# Nanobody substitutions against a TIGR03067 domain

The nanobody covers a patchwork of strands and loops on its target, a TIGR03067 domain-containing protein from Opitutaceae, of which the sequence here may be one domain. This surface mixes aliphatic and aromatic side chains with prolines and scattered polar groups.

Target: MAAESVNDFEGDWSVVGGRLGGASIPLPETTLSICADAYVVTSETGRDTGKLVWGDADGPLTVDLIGTTGAHAGNTIKAIARVRGDVMQLCYTVDGSARPDGFDVASGTPVVTVRYRRVRANA

Starting nanobody: QVQLQESGGGLVQAGGSLRLSCTYSGQIGYIRILGWFRQAPGKERETVATIIESDGIAQYADAVKGRFTISRDNAKDTVYLEMNSLKPEDTAVYYCASGDITETGFVHPNWGQGTQVTVSS

This is the structural model for those sequences.
């Protein structure tokens, strides 16, 4: 299966961990659902919806998460993303200014990395 | 909504010290990450230091390690940057920022207006 095809991101993804630079950070338990150019994030207490805009320049696959409803509404996360097996990684800067250059994030940088595991249909 | 206001910038001689303050207000979500960033003329904005509000774990850019200290005072809703052994290369507009993690796990960035620090040789 070719890495970084947009189709590889379809489906439901449960958060399994997050990092800021070199340090682990706590994240709420969420499910990210991706269908075509739309996403939904759900948690026990919240729900966000939005659109995905995929790009591909030199380097890793880029994606913008453009919030339409919920706490993220009106904001855009400019991220890079990849899938390896049943794990998806999403990286973006906490300051919103620029996309990270890659997934190997140096200590002391303001880059958030979120890891998700694919949710099976009868989980 | 998070609001951030910096103060304490100014002109200082090389080798000197300066303390920046940033007051913040507003409802935070699940967790808050506070930080200082800087932008010199003609350069991209860069990270100086970050601190996780809940546990106080700090991270620093290599260029400022050993000279700068980020800290917070939760009773005053204030984050500080203590800058020692200042160099002309530290001259920049310094921005306070937060990354608020919402109940759905996205990090929502918030920025202050910036405060000028000028280090003369």
């Amino acid at each position: 299966m070719a890495a970084e095809s947009v189709n590889d991101f379809e489906g439901d993804w449960s958060v399994v961990g997050g990092r800021l630079g070199g340090a682990s950070i706590p994240l709420p338990e969420t499910t990210l659902s991706i269908c075509a150019d739309a996403y939904v994030v759900t948690s026990e207490t919240g729900r966000d919806t939005g659109k995905l805009v995929w790009g591909d320049a030199d380097g890793p696959l880029t994606v913008d998460l453009i919030g339409t409803t919920g706490a993220h509404a009106g904001n855009t996360i400019k991220a890079i993303a990849r899938v390896r097996g049943d794990v998806m990684q999403l990286c973006y800067t906490v300051d919103g200014s620029a996309r990270p250059d890659g997934f190997d994030v140096a200590s002391g940088t303001p880059v958030v990395t979120v890891r998700y595991r694919r949710v099976r249909a009868n989980a | 909504q998070v609001q951030l206001q910096e103060s304490g910038g100014g002109l200082v001689q090389a080798g000197g010290s300066l303390r920046l303050s940033c007051t913040y207000s507003g409802q935070i979500g699940y967790i808050r990450i506070l930080g200082w960033f800087r932008q010199a003329p003609g350069k991209e904005r860069e990270t100086v230091a970050t601190i996780i509000e809940s546990d106080g774990i700090a991270q620093y850019a290599d260029a400022v390690k050993g000279r700068f200290t980020i800290s917070r005072d939760n009773a005053k809703d204030t984050v500080y940057l203590e800058m020692n052994s200042l160099k002309p290369e530290d001259t920049a507009v310094y921005y306070c920022a937060s990354g608020d993690i919402t109940e759905t796990g996205f990090v929502h960035p918030n920025w202050g207006q910036g405060t000028q620090v000028t280090v003369s040789s």

Every structure and every effect on binding described here comes from computation, not measurement. Residues are numbered sequentially along each chain, without an antibody numbering scheme. Substitutions are always in the binder, and each candidate is built on and compared with the best design so far.

## Y30T, I31A and I101L

In CDR1, Tyr30 rests on target Leu27 and Pro28, and Ile31 on target Pro26; Ile101 in CDR3 meets target Leu27. Replacing all three is predicted to strengthen binding, and the substitutions are kept. Thr30 and Ala31 make no lasting contact, Leu101 lies against target Pro28, and binder His108 gains a hydrogen bond to target His72. Which substitution helps is unclear.

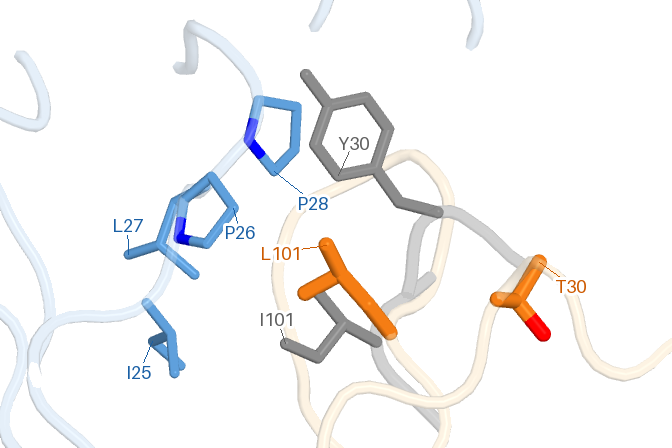
I101L and Y30T beside target Ile25 to Pro28, with old side chains gray, new ones orange and target residues blue. Dashes in these pictures mark polar contacts in a single prediction; some don't hold up in repeat predictions, and the text doesn't count them.

## L101I and G105S

Leu101 touches target Pro28, while Gly105 in CDR3 only grazes target Leu27, Pro28 and Tyr92. This pair is computed to be unfavorable. Ile101 reaches target Pro26 as well, and Ser105 hydrogen-bonds to target Thr30 and the Pro28 backbone. The binder shifts, however, perhaps to make room for a side chain at 105.

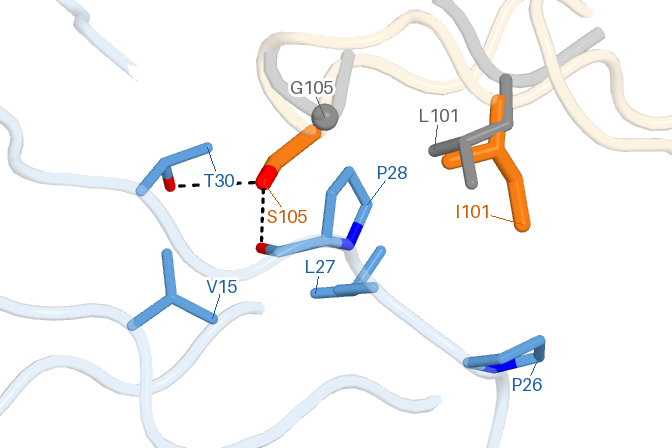
G105S and L101I with target Pro26, Leu27, Pro28 and Thr30.

## T30Y and L101I

Binder Thr30 has no stable partner, and Leu101 sits on target Pro28. Restoring the original residues has a positive predicted effect, giving a new best design so far. Tyr30 spans target Pro26 to Pro28, and Ile101 covers target Ile25 and Pro26, plausibly a good nonpolar match. Only I31A now differs from the start, so it accounts for the net gain.

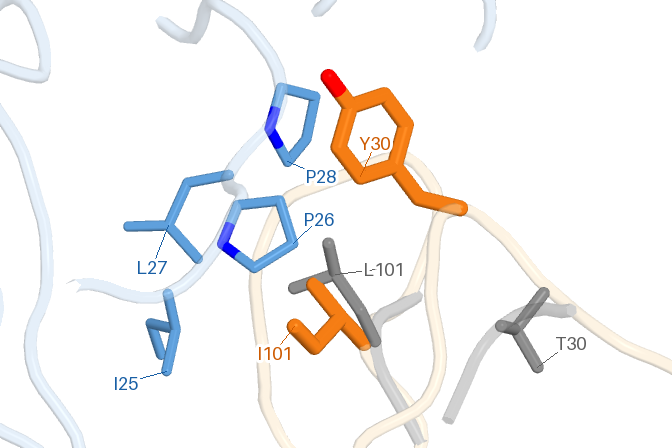
L101I and T30Y against target Ile25 to Pro28.

## G99I and E103R

In CDR3, Gly99 makes no regular contact, while Glu103 hydrogen-bonds to target Thr45 and, through its backbone, to target Ser43. The substitutions are predicted to stabilize the complex, and both carry forward. Ile99 just brushes target Leu20, Arg103 keeps only the backbone bond, and framework Thr47 gains a bond to the backbone of target Thr109. These contacts do not clearly explain the gain.

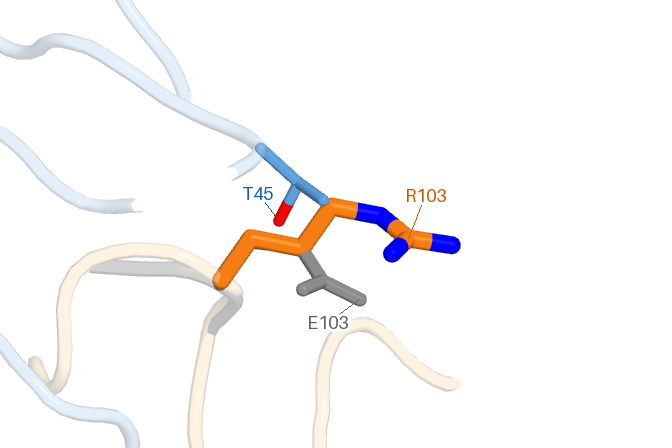
E103R near target Thr45.

## R103A and F106L

Arg103 holds target Ser43 through its backbone, and Phe106 in CDR3 nestles among target Tyr39, Val41, Asp48, His72 and Ile77. The candidate is predicted to weaken binding. Ala103 preserves the backbone bond, but Leu106 loses target Val41, suggesting that leucine fills this pocket less well than a ring.

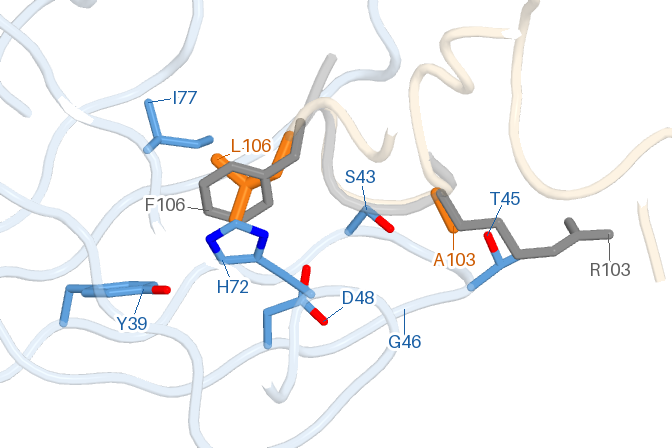
F106L and R103A with target Tyr39, Ser43, Asp48, His72 and Ile77.

## Y30I and P109A

Tyr30 lies along target Pro26 to Pro28, and Pro109 in CDR3 leans on target Val94. Here the predicted effect is negative. Ala109 adds a backbone hydrogen bond with target Val94, but Ile30 retains only target Pro28. The smaller footprint may be the cost, since aromatic rings stack well on prolines.

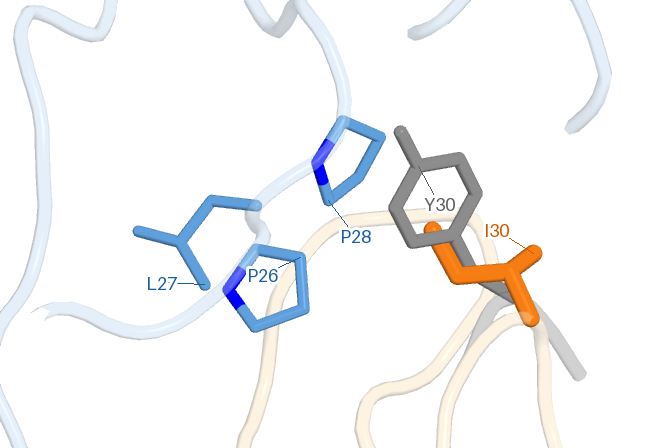
Y30I beside target Pro26, Leu27 and Pro28.

## I52E and G105D

Ile52 in CDR2 contacts target Pro26, and Gly105 skims target Leu27, Pro28 and Thr30. Introducing these acids is predicted to be harmful. Glu52 still meets target Pro26, while Asp105 presses against the glycine's neighbors and hydrogen-bonds to target Thr30. Removing water from charged groups beside nonpolar residues may cost more than that bond returns.

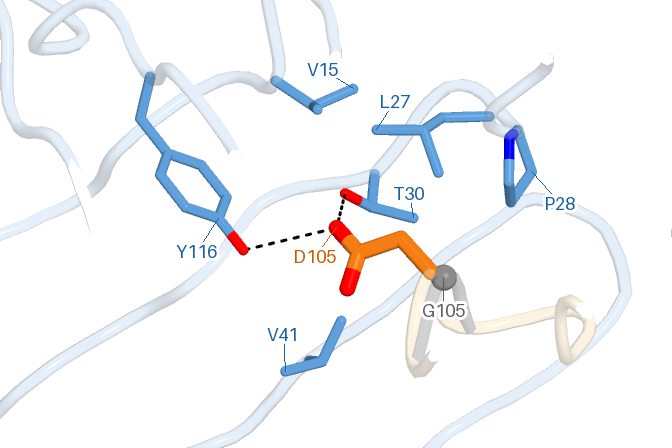
G105D with target Leu27, Pro28 and Thr30.

## I101Y, F106N and P109Y

Ile101 covers target Ile25 to Leu27, Phe106 occupies its pocket, and Pro109 touches target Val94. Together the substitutions are predicted to destabilize the complex severely. No reliable binding arrangement emerges, so new contacts cannot be read. A small polar asparagine is probably a poor substitute for the ring, though either tyrosine could contribute.

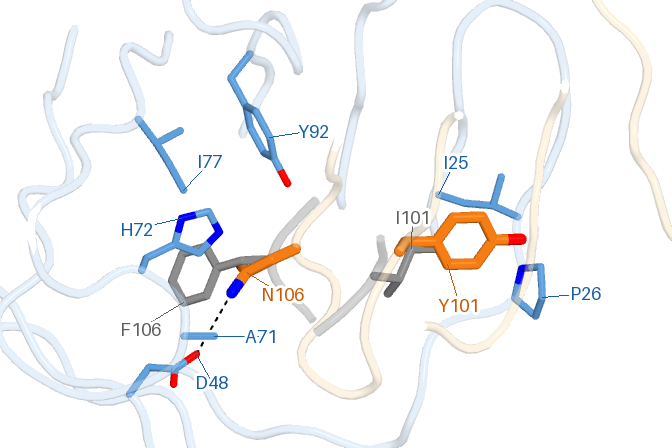
F106N and I101Y with target Ile25, Pro26, Asp48, His72 and Ile77.

## I52Y, G105R and H108N

Ile52 rests on target Pro26, Gly105 lies lightly by target Leu27, Pro28 and Thr30, and His108 in CDR3 both packs against and hydrogen-bonds to target His72. This combination is computed to be highly unfavorable, and the binder's placement becomes uncertain. Crowding at 105 and loss of the histidine pairing are possible causes.

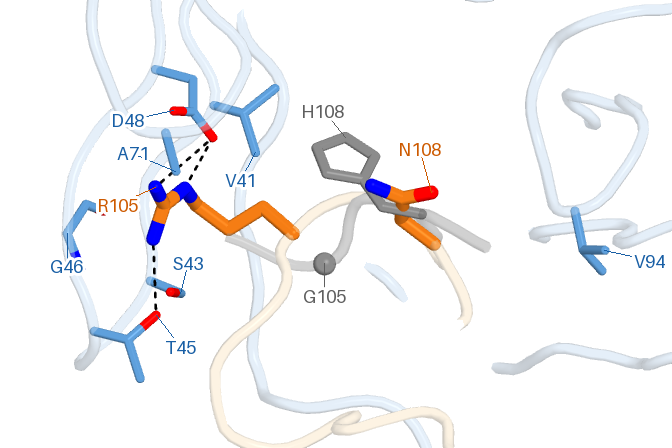
G105R and H108N with target Val41, Ser43, Asp48, Ala71 and Val94.

## Y30R and T104Y

Tyr30 covers target Pro26 to Pro28. Thr104 in CDR3 fits against target Val41 and Gly46 to Asp48, hydrogen-bonding to the aspartate. The pair is predicted to weaken binding greatly. The binder moves, Arg30 finds no steady partner, and Tyr104 meets target Ala71 instead. Tyrosine is probably too large for the threonine's niche.

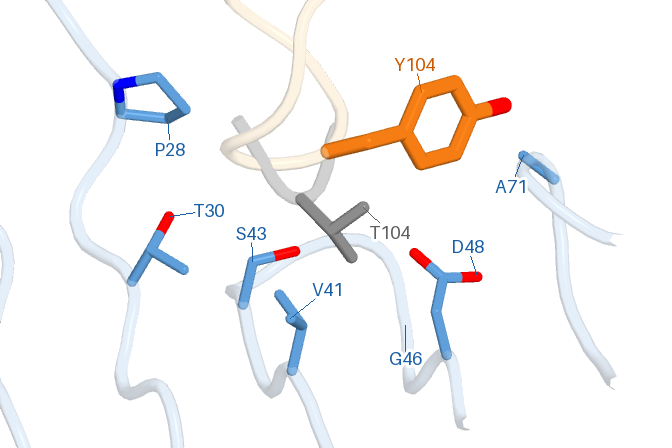
T104Y with target Val41, Gly46, Asp48 and Ala71.

## I101K and F106H

Ile101 lies on target Ile25 to Leu27, and Phe106 sits between target Tyr39, Val41, Asp48, His72 and Ile77. The predicted effect is strongly negative, leaving no trustworthy model of the complex. Both substitutions put polar groups against largely nonpolar surface, which likely explains the loss.

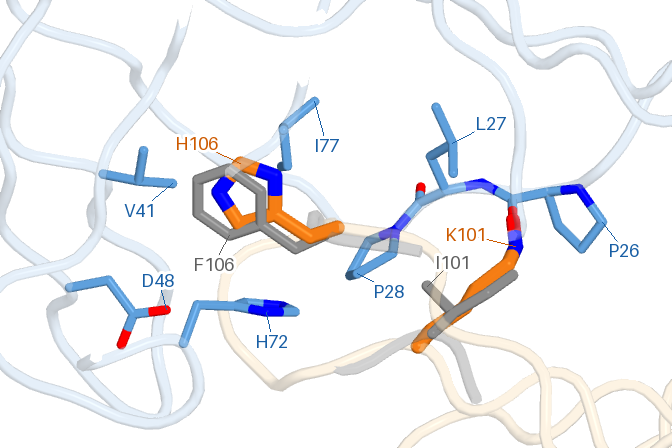
F106H and I101K with target Pro26, Leu27, Val41, His72 and Ile77.

## T102N, T104N and G105E

In CDR3, Thr102 touches target Ala71, Thr104 bonds to target Asp48 from its niche, and Gly105 passes near target Leu27, Pro28 and Thr30. The trio is computed to be unfavorable. Asn102 keeps its contact, and Glu105 hydrogen-bonds to target Tyr116. Asn104 retains its bond but loses target Gly46 and Arg47, and binder Arg103 releases target Ser43, suggesting a less snug loop.

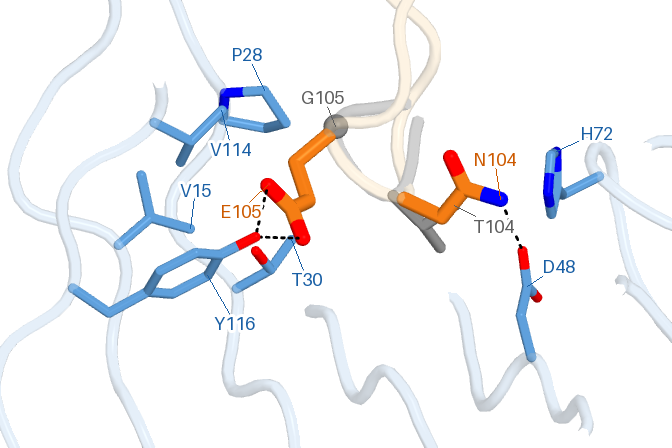
T104N and G105E with target Val15, Pro28, Asp48 and Tyr116.

## A31I and P109G

Ala31 touches target Pro26, and Pro109 touches target Val94. This candidate is predicted to be harmless but no improvement, so it is not adopted. Ile31 keeps the same partner, Gly109 hardly reaches the valine, and binder Tyr30 loses target Pro26 and Leu27. New contacts, such as framework Trp111 on target Pro110, may compensate.

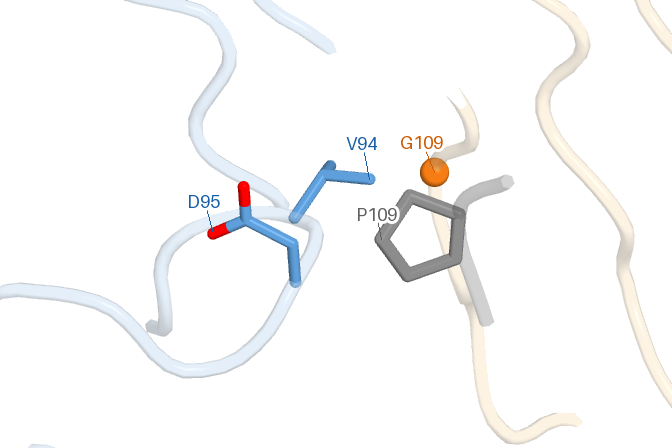
P109G beside target Val94 and Asp95.

## R103G and F106R

Arg103 makes its backbone bond to target Ser43, and Phe106 fills the pocket by target Ile77. Changing both is predicted to destabilize the complex. The binder repositions, the Gly103 backbone bonds to target Tyr116, and Arg106 only glances off target His72, Asn75, Ile77 and Tyr92. The pocket seems ill suited to a long, charged side chain.

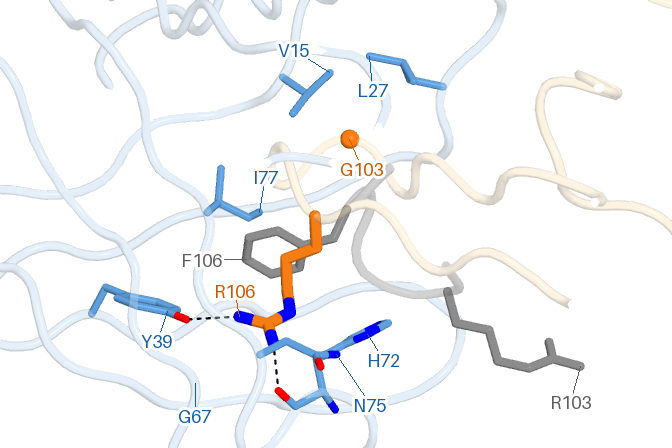
F106R and R103G with target Tyr39, His72, Asn75 and Ile77.

## I33Y and H108S

Ile33 in CDR1 contacts target Ile25, and His108 pairs with target His72. These substitutions are predicted to be very harmful. Tyr33 adds target Pro26 and a bond to the backbone of target Ser24, but Ser108 loses any consistent contact. Serine is probably too short, and the tyrosine may displace binder Ala31 and Ile52, which both leave target Pro26.

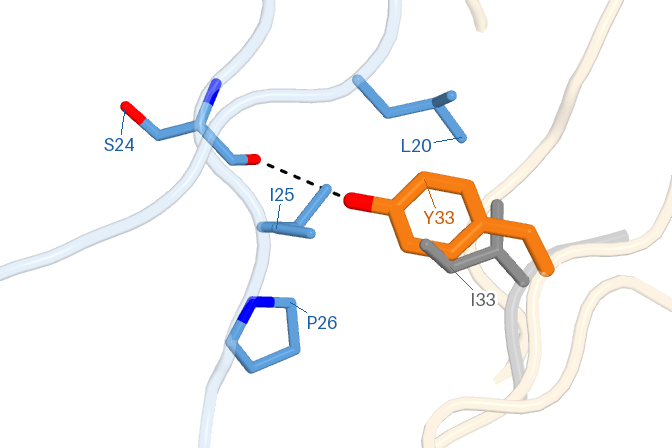
I33Y with target Leu20, Ser24, Ile25 and Pro26.

## I99F, G105D and F106A

Ile99 is at the fringe of target Leu20, Gly105 grazes target Leu27, Pro28 and Thr30, and Phe106 is in its pocket. Binding is predicted to weaken sharply. Phe99 reaches target Val94 and Asp105 bonds to target Thr30, but Ala106 touches only target His72. The emptied pocket is a likely cause.

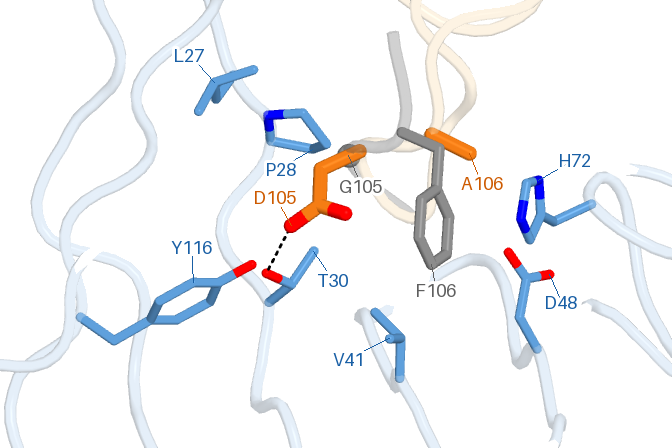
F106A and G105D with target Pro28, Thr30, Val41, Asp48 and His72.

## Y30P and G105K

Tyr30 stacks along target Pro26 to Pro28, with Gly105 close to target Leu27, Pro28 and Thr30. The computed effect is strongly unfavorable. Pro30 holds no contact, Lys105 scarcely meets target Tyr92, and the binder slides, taking its Thr102 off target Ala71. Losing the ring and crowding CDR3 may both contribute.

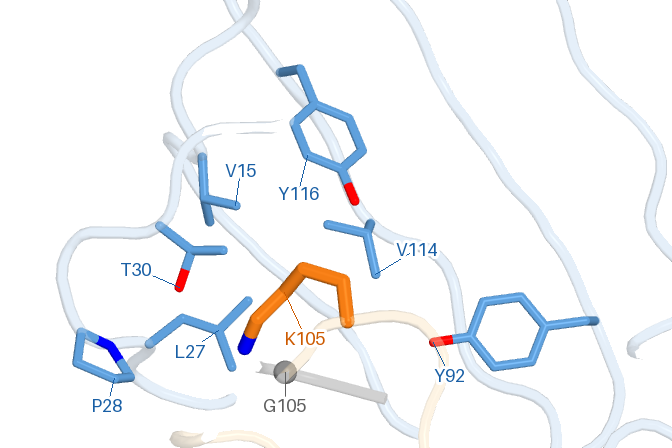
G105K with target Leu27, Pro28, Thr30 and Tyr92.

## What this target wants from a binder

The best design overall carries I31A, G99I and E103R. It is predicted to bind much more strongly than the start, with a confidently modelled interface.

Final nanobody: QVQLQESGGGLVQAGGSLRLSCTYSGQIGYARILGWFRQAPGKERETVATIIESDGIAQYADAVKGRFTISRDNAKDTVYLEMNSLKPEDTAVYYCASIDITRTGFVHPNWGQGTQVTVSS

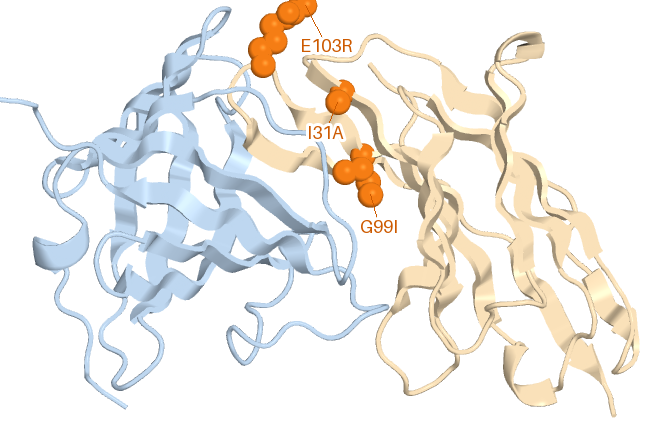
The final complex, with the target pale blue, the binder pale orange and side chains that differ from the start as orange spheres.

Most substitutions come in groups, so single-position preferences are inferences. In CDR3, the predictions favor a nonpolar ring, Phe106, in the pocket by target Tyr39, Val41 and Ile77. Around it they favor compact Thr104 bonding to target Asp48, glycine at 105, and His108 against target His72. Ile99 and Arg103 help as a pair.

Over target Ile25 to Pro28, the predictions favor aromatic Tyr30, aliphatic Ile33, Ile52 and Ile101, and a small Ala31, although Ile31 is tolerated alongside P109G. They disfavor charge on this stretch, bulk at 104, and every replacement tried at 105 or 106. An extra hydrogen bond repeatedly fails to rescue a candidate, so the modelled priority is to preserve close packing.